# Designing a minibinder for mitochondrial iron sulfur cluster assembly protein 2

Target: MFARLANPAHFKPLTGSHITRAAKRLYHPKVIDHYTNPRNVGSMDKSLANVGTGIVGAPACGDVIKLQIQVNDKSGIIENVKFKTFGCGSAIASSSYMTELVRGMSLDEAVKIKNTEIAKELSLPPVKLHCSMLAEDAIKAAIKDYKTKRNPSVLH

Starting binder: DEEDEEDEEDFGERLIRKLVAMIRRLMRQKDKGQARTYRRAIRRFRRKLPEIKDPDNKEMLKVLLKMAIKFIKKYLP

Here is the predicted structure of the unmutated complex.
């Protein structure tokens, strides 16, 4: 029922599940799914001690992402994940997939995730591998931030 | 500019999108004739940085500005 007339940015998906038919032909179905229905979009309160925030950029793409993890201090398990990015569809899809992948992982497992695994799962072409690197860099930065907050150098 | 309440999204988000677009053009073209124009644009983004209310959007713009500066120094000296 909603009108979608006169939008010159029709190559970028509208909020929700609507995408162009051209985009469906160019991308693997998993990319389309994560692009149209991105998981875990949002923010957390970074002042919370159990929240790690990673903000990183990808020079090759000119993209930036914020990734936030909320960690159970006792188990070391990532219980909640949120992200926000100003990137291309591949960066959005890589980040969305990363958030689903790391939720429920320990920090030790999550830090080992490689961009090539993300790129393979999403069938990213070689020219888009930089977008998956952004997701890998973001989780590592978030973990580093969390650990720095939990283990200050002055422990007495 | 803070009087424009019809900005449906964040002022910081608009700045971030503009800077992302500029960096992509810079990286594609590497036009040394544009070095002064890019440096001027970076100064304008930096001047607007304190106006960003969301601290995460502010940090994202800072990251992008660092990237733009490094790229200009490397390819457009």
């Amino acid at each position: 029922m909603f009108a979608r007339l006169a939008n010159p940015a029709h190559f970028k998906p509208l909020t929700g599940s609507h995408i162009t038919r051209a985009a469906k032909r160019l991308y693997h179905p998993k990319v389309i799914d994560h692009y149209t229905n991105p998981r875990n979009v949002g923010s957390m309160d970074k002042s919370l001690a159990n929240v790690g925030t990673g903000i990183v950029g990808a020079p090759a793409c000119g993209d930036v992402i914020k990734l936030q993890i909320q960690v159970n201090d006792k188990s070391g398990i990532i219980e909640n994940v949120k992200f926000k990015t100003f990137g291309c569809g591949s960066a959005i899809a890589s980040s969305s997939y990363m958030t689903e992948l790391v939720r429920g992982m320990s920090l030790d497992e999550a830090v080992k995730i490689k961009n090539t695994e993300i790129a393979k799962e999403l069938s990213l072409p070689p020219v888009k591998l930089h977008c998956s690197m952004l997701a890998e860099d973001a989780i590592k930065a978030a973990i580093k931030d969390y650990k720095t907050k939990r283990n200050p150098s002055v422990l007495h | 500019d803070e009087e424009d309440e019809e900005d449906e999204e964040d002022f910081g988000e608009r700045l971030i999108r503009k800077l992302v677009a500029m960096i992509r053009r810079l990286m594609r073209q590497k036009d040394k004739g544009q070095a002064r124009t890019y440096r001027r644009a970076i100064r304008r983004f930096r001047r607007k940085l304190p106006e960003i209310k969301d601290p995460d959007n502010k940090e994202m713009l800072k990251v992008l500005l660092k990237m733009a500066i490094k790229f200009i120094k490397k390819y457009l000296p």

All structures and binding changes here come from a computational model, and none is measured.

## Helix 3 and its neighbors

Q: Round 1 combines D10R and M67F. Binder D10 has no steady target contact, while M67, in helix 3, rests on target G57, A58, P59 and G62. Is the pair harmful or helpful?

A: Helpful, the model predicts, and it becomes the running best. R10 also lacks steady contact, and F67 lies against target P59. Binder E9 gains a salt bridge to target K84, and binder M27 reaches target C61. Aromatic rings often stack well on proline, but neither mutation is tested alone.

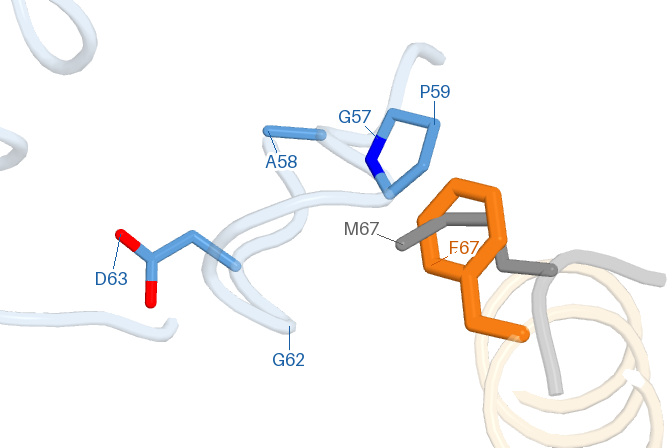
M67F beside target G57, A58, P59 and G62, with the old side chain gray, the new one orange and target residues blue. Here and below, any dashes link polar atoms that lie close in one sampled model; the description keeps to bonds found in a majority of the models.

Q: Binder D56, in helix 3, forms salt bridges with target K46 and K66 and touches target I55. How does the D56E variant of round 2 compare with the running best?

A: It is predicted to bind far more weakly and is dropped. The model cannot place it reliably. Since the charge is unchanged, the extra methylene may misalign the carboxylate with the two lysines.

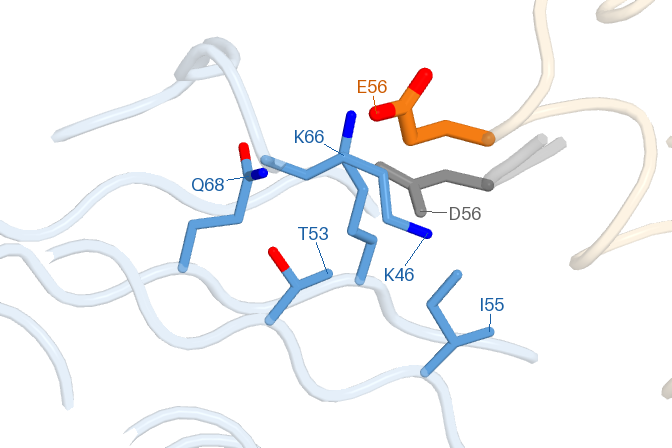
D56E with target K46, I55 and K66.

Q: Round 3 tries M60V in helix 3, where the methionine nestles among target I55, V64, K66 and F86. Is binding up, down or flat?

A: Sharply down in the prediction, with no dependable pose, so M60 stays. Short, branched valine probably cannot fill the hydrophobic patch that flexible methionine spans.

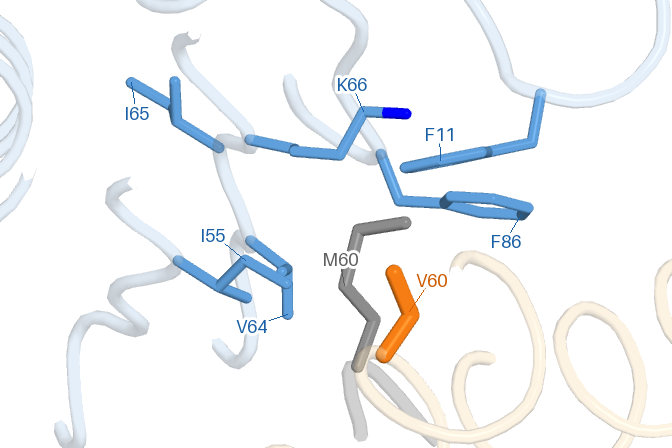
M60V among target I55, V64, K66 and F86.

Q: Binder E9, in helix 1, pairs with target K84, and binder D56 with target K46 and K66. What do E9S and D56L do to binding in round 4?

A: Predicted binding becomes much weaker, the pose is uncertain, and both are discarded. Neither serine nor leucine can form a salt bridge, a likely cause, though their shares of the loss cannot be separated.

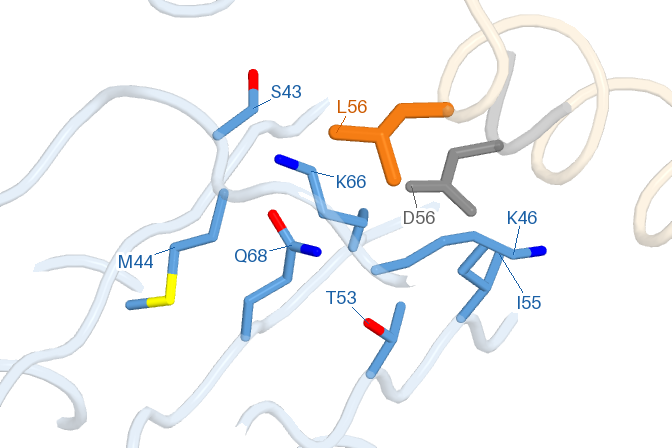
D56L near target K46, I55 and K66.

Q: Round 5 pairs V20A with F67M. Binder V20, in helix 1, only grazes target G62 and F86, while binder F67 lies on target P59. Does the binder stick better?

A: No, modelled binding worsens, so the running best stands. A20 grazes only G62, and M67 touches target G57, P59 and G62. Binder R24 loses target C88, and binder M27 loses target C61. Either the smaller residue at 20 or the missing ring could be responsible.

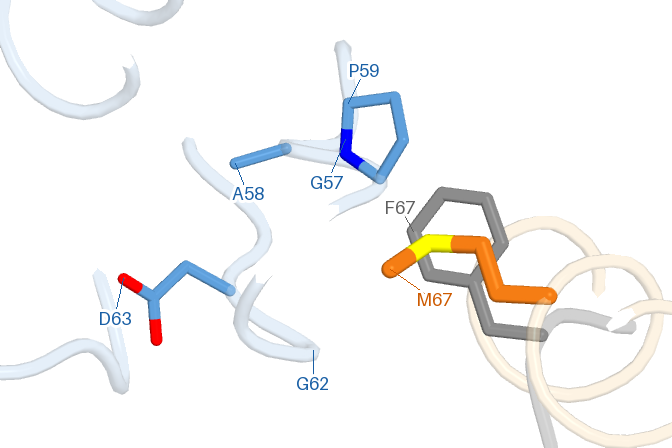
F67M against target G57, P59 and G62.

Q: Round 6 brings E9G, D56A and E59D. Binder E9 and D56 pair with target lysines, and binder E59, in helix 3, leans on target I55. Is this harmful or helpful?

A: Very harmful by prediction, and the set is rejected. No trustworthy pose emerges. As in round 4, two lysine-binding acids disappear, which may be explanation enough, although E59D could contribute.

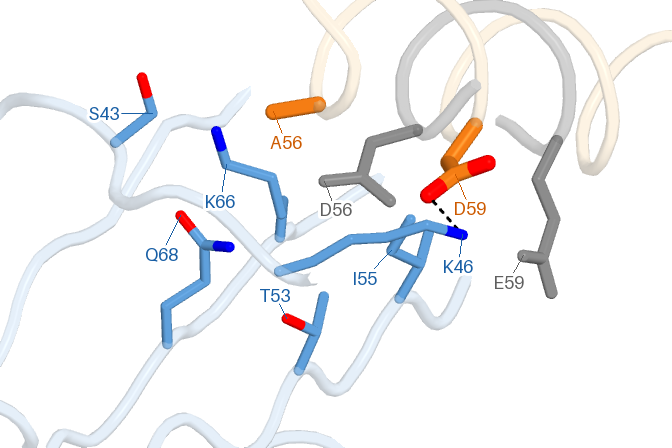
D56A and E59D near target K46, I55 and K66.

## Helix 1 and the cysteine-bearing loops

Q: Binder E13 forms a salt bridge with target K84 and touches target F86. Binder R24 pairs with target D63 and touches target G87 and C88. How does round 7's variant, with E13V and R24E, compare?

A: Its computed binding is far weaker, and it is set aside. V13 keeps the F86 contact but loses the salt bridge, while E24 puts a negative charge beside D63. Lost attraction and new repulsion probably both matter.

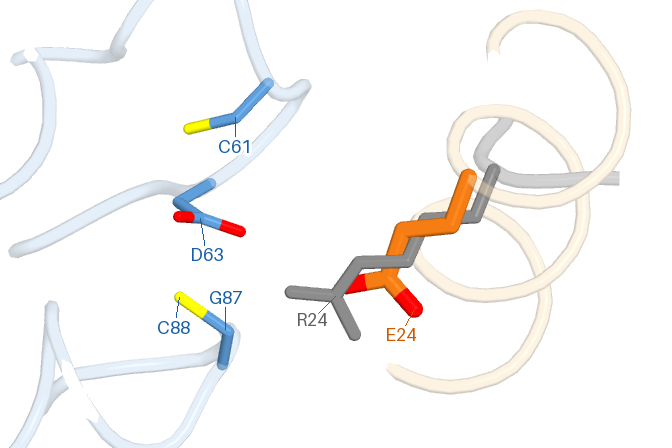
R24E near target D63, G87 and C88.

Q: Round 8 makes M27W, where the binder's methionine touches target C61. Up, down or flat?

A: Far down, according to the model, so M27 remains. W27 contacts target A60 in place of C61. The rigid indole may be too bulky to settle against this loop.

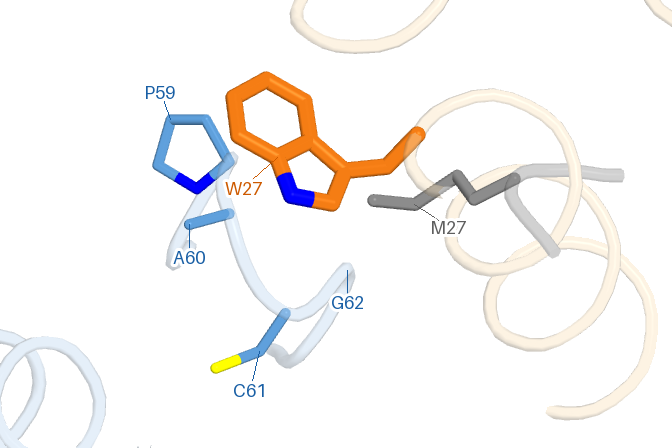
M27W beside target A60 and C61.

## The middle of helix 3

Q: Binder V63 sits against target V64, on a strand. What consequence does V63I have in round 9?

A: Predicted binding becomes stronger, giving a new running best. I63 keeps target V64 and also reaches target V56. Binder F67 gains target A60, while binder M60 loses target I55. This mutation stands alone, and its extra carbon plausibly improves the hydrophobic fit.

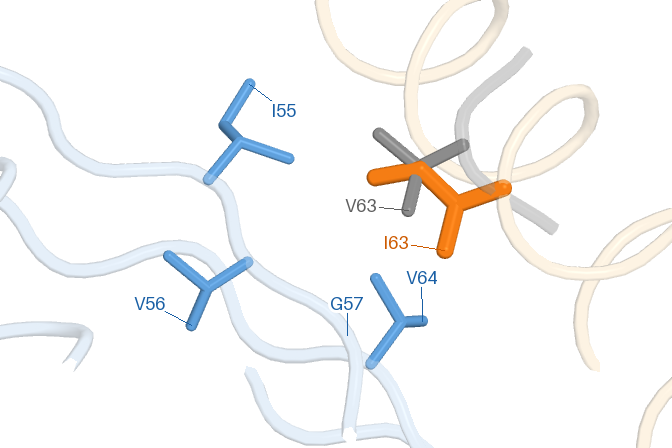
V63I with target V56 and V64.

Q: Round 10 combines M27I and L64D. Binder M27 touches target C61, and binder L64 covers target G62 and V64. Does the binder hold on better?

A: No, predicted binding is much worse, and neither is kept. I27 still touches C61, but D64 retains only G62. Placing a charge on a nonpolar surface is the likelier culprit, though M27I is not tested separately.

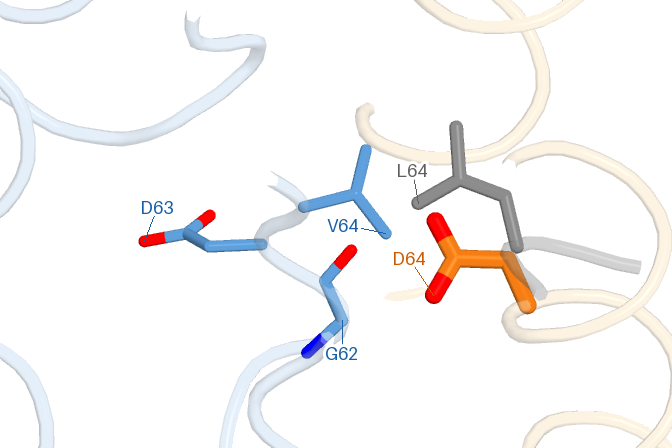
L64D by target G62, D63 and V64.

Q: Round 11 tries I23G, D56E and E59D. Binder I23 brushes target G62, binder D56 bridges target K46 and K66, and binder E59 touches target I55. Harmful or helpful?

A: Severely harmful in the model, which finds no convincing pose, so all are dropped. D56E alone gave a similar result in round 2. Glycine may also destabilize helix 1, but this round says little about I23G or E59D individually.

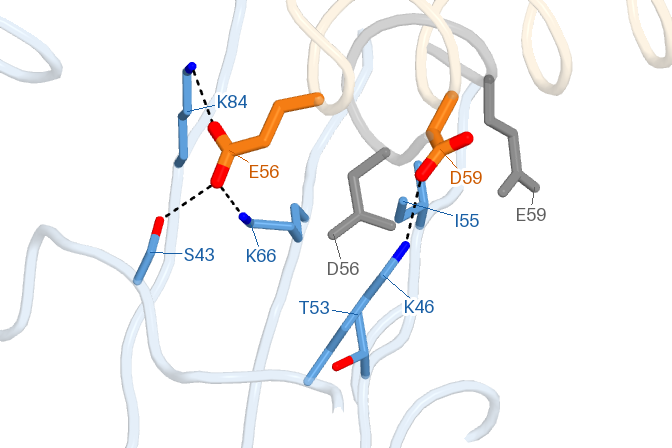
D56E and E59D near target K46, I55 and K66.

Q: Binder E59 rests on target I55. How does the E59R variant of round 12 compare with the running best?

A: It is expected to bind about equally, and E59 stays. R59 touches I55 too. Tolerance of the reversed charge suggests that this contact relies on the side chain's hydrocarbon stem.

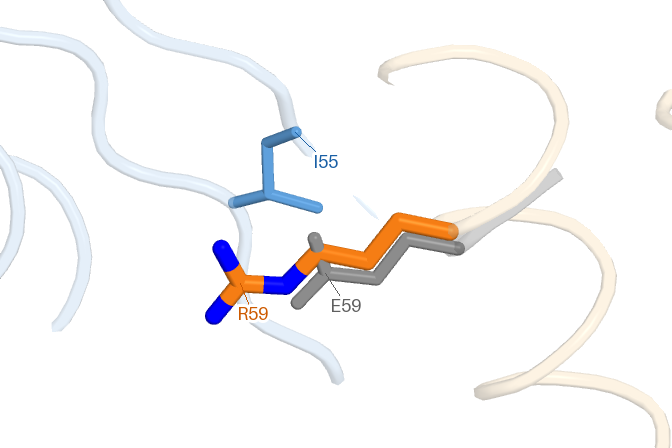
E59R next to target I55.

## Helix 1 and position 67

Q: Round 13 introduces E13N and I16R. Both original binder residues touch target F86, and E13 also pairs with target K84. Is binding up, down or flat?

A: Steeply down in the prediction, and the pair is discarded. The binder adopts a different pose, where N13 has no steady contact and R16 touches target G62 and F86, hydrogen bonding to the G62 backbone. That bond apparently cannot make up for losing the salt bridge and the isoleucine's nonpolar fit.

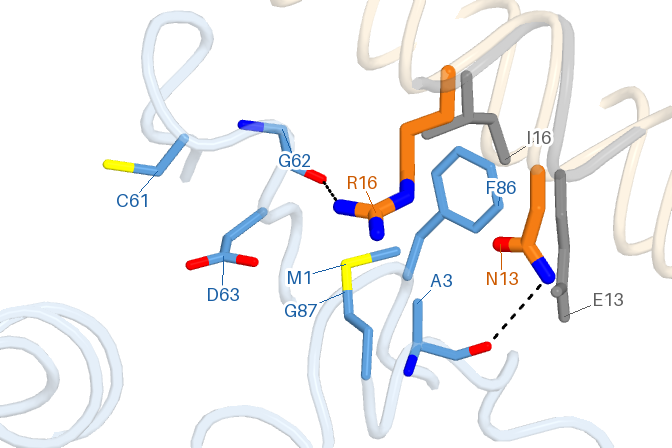
E13N and I16R near target G62 and F86, with the old binder laid onto the new pose.

Q: Binder R28 makes no steady contact, while binder F67 now spans target P59, A60, C61 and G62. What do R28L and F67I do to binding in round 14?

A: Little, by prediction, so the running best is unchanged. L28 has no steady contact either, I67 touches P59 and G62, and binder F71 picks up target A60. A ring at 67 therefore seems dispensable here, perhaps because F71 compensates.

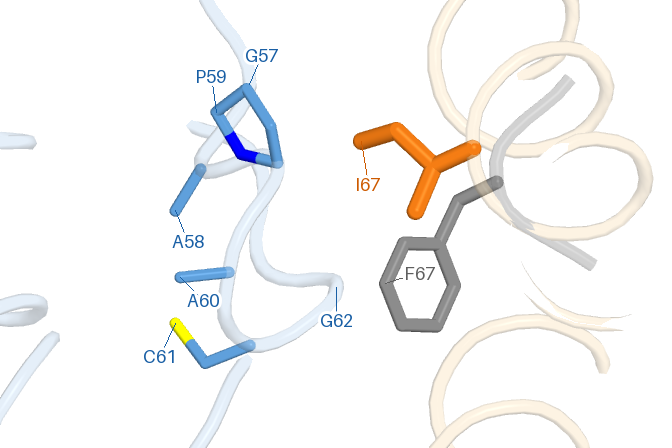
F67I against target P59, A60, C61 and G62.

Q: Round 15 tests R28F alone, replacing the same binder arginine that lacks a steady partner. Does the binder stick better?

A: No, computed binding stays roughly where it was, and R28 is retained. F28 finds no lasting contact, which probably explains the indifference. Binder F67 shifts from target A60 and C61 to G57 and A58, and binder L64 loses target G62.

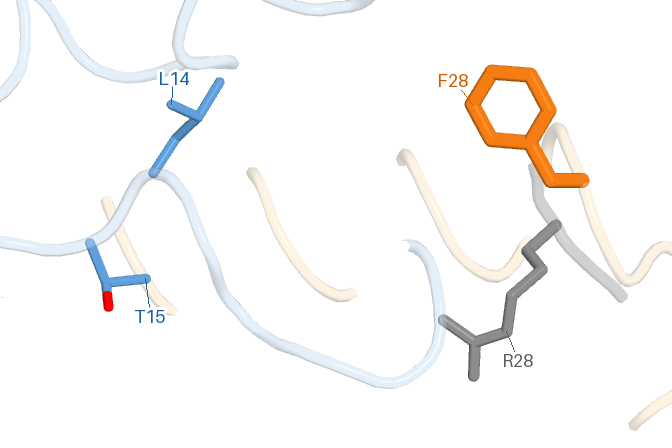
R28F with target L14 and T15.

Q: Round 16 combines A21R, R24H and M27L. Binder A21 has no steady contact, R24 pairs with target D63 and touches target C88, and M27 meets target C61. Is the set harmful or helpful?

A: Helpful in the prediction, and all three are kept. R21 makes no steady contact, H24 hydrogen bonds to D63 and touches target G87, and L27 keeps C61. Binder F67 trades target A60 for G57 and A58, while binder I63 and L64 lose target V64 and G62, respectively. These contacts do not clearly explain the gain, and no single mutation can take credit.

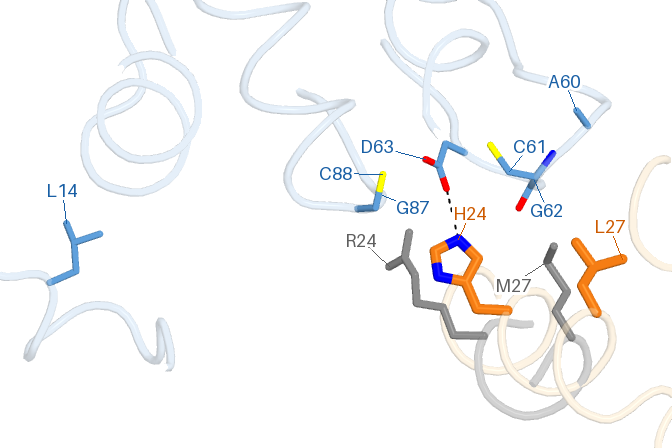
R24H and M27L near target C61, D63, G87 and C88.

## What the target wants

The overall best is the round 16 design, carrying D10R, A21R, R24H, M27L, V63I and M67F. It is predicted to bind far better than the starting binder, with a confidently modelled interface.

Final binder: DEEDEEDEERFGERLIRKLVRMIHRLLRQKDKGQARTYRRAIRRFRRKLPEIKDPDNKEMLKILLKFAIKFIKKYLP

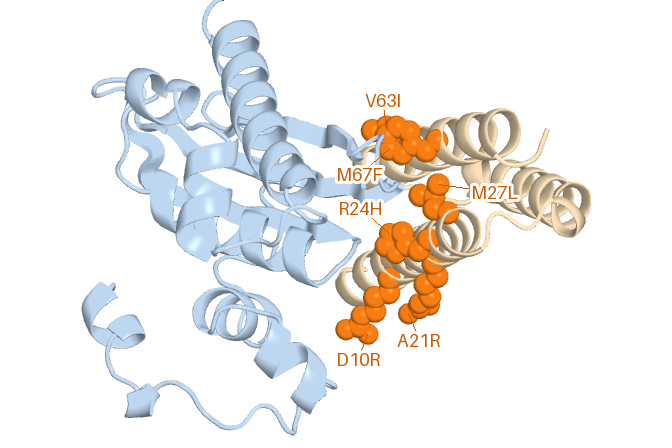
The final complex, with the target pale blue, the binder pale orange and side chains that differ from the start as orange spheres.

On helix 3, the predictions favor aspartate at binder position 56, facing target K46 and K66, and methionine at 60, against target V64, K66 and F86. They prefer isoleucine to valine at 63, although its contacts vary between models. Nonpolar residues appear to suit 64, on target V64, and 67, on the target's P59 loop.

On helix 1, they favor glutamates at 9 and 13 for target K84, nonpolar residues at 16 and 20 for target F86, a hydrogen bond donor at 24 for target D63, and leucine or methionine at 27 for target C61. Most of this evidence comes from combined mutations. Binder positions 28 and 59 tolerate the single changes tried.

The predictions argue most directly against lengthening binder D56, shortening M60 to valine, or putting tryptophan at 27. Combined mutations also caution against acids at 24 or 64, arginine at 16, and removing the acids that face the target's lysines.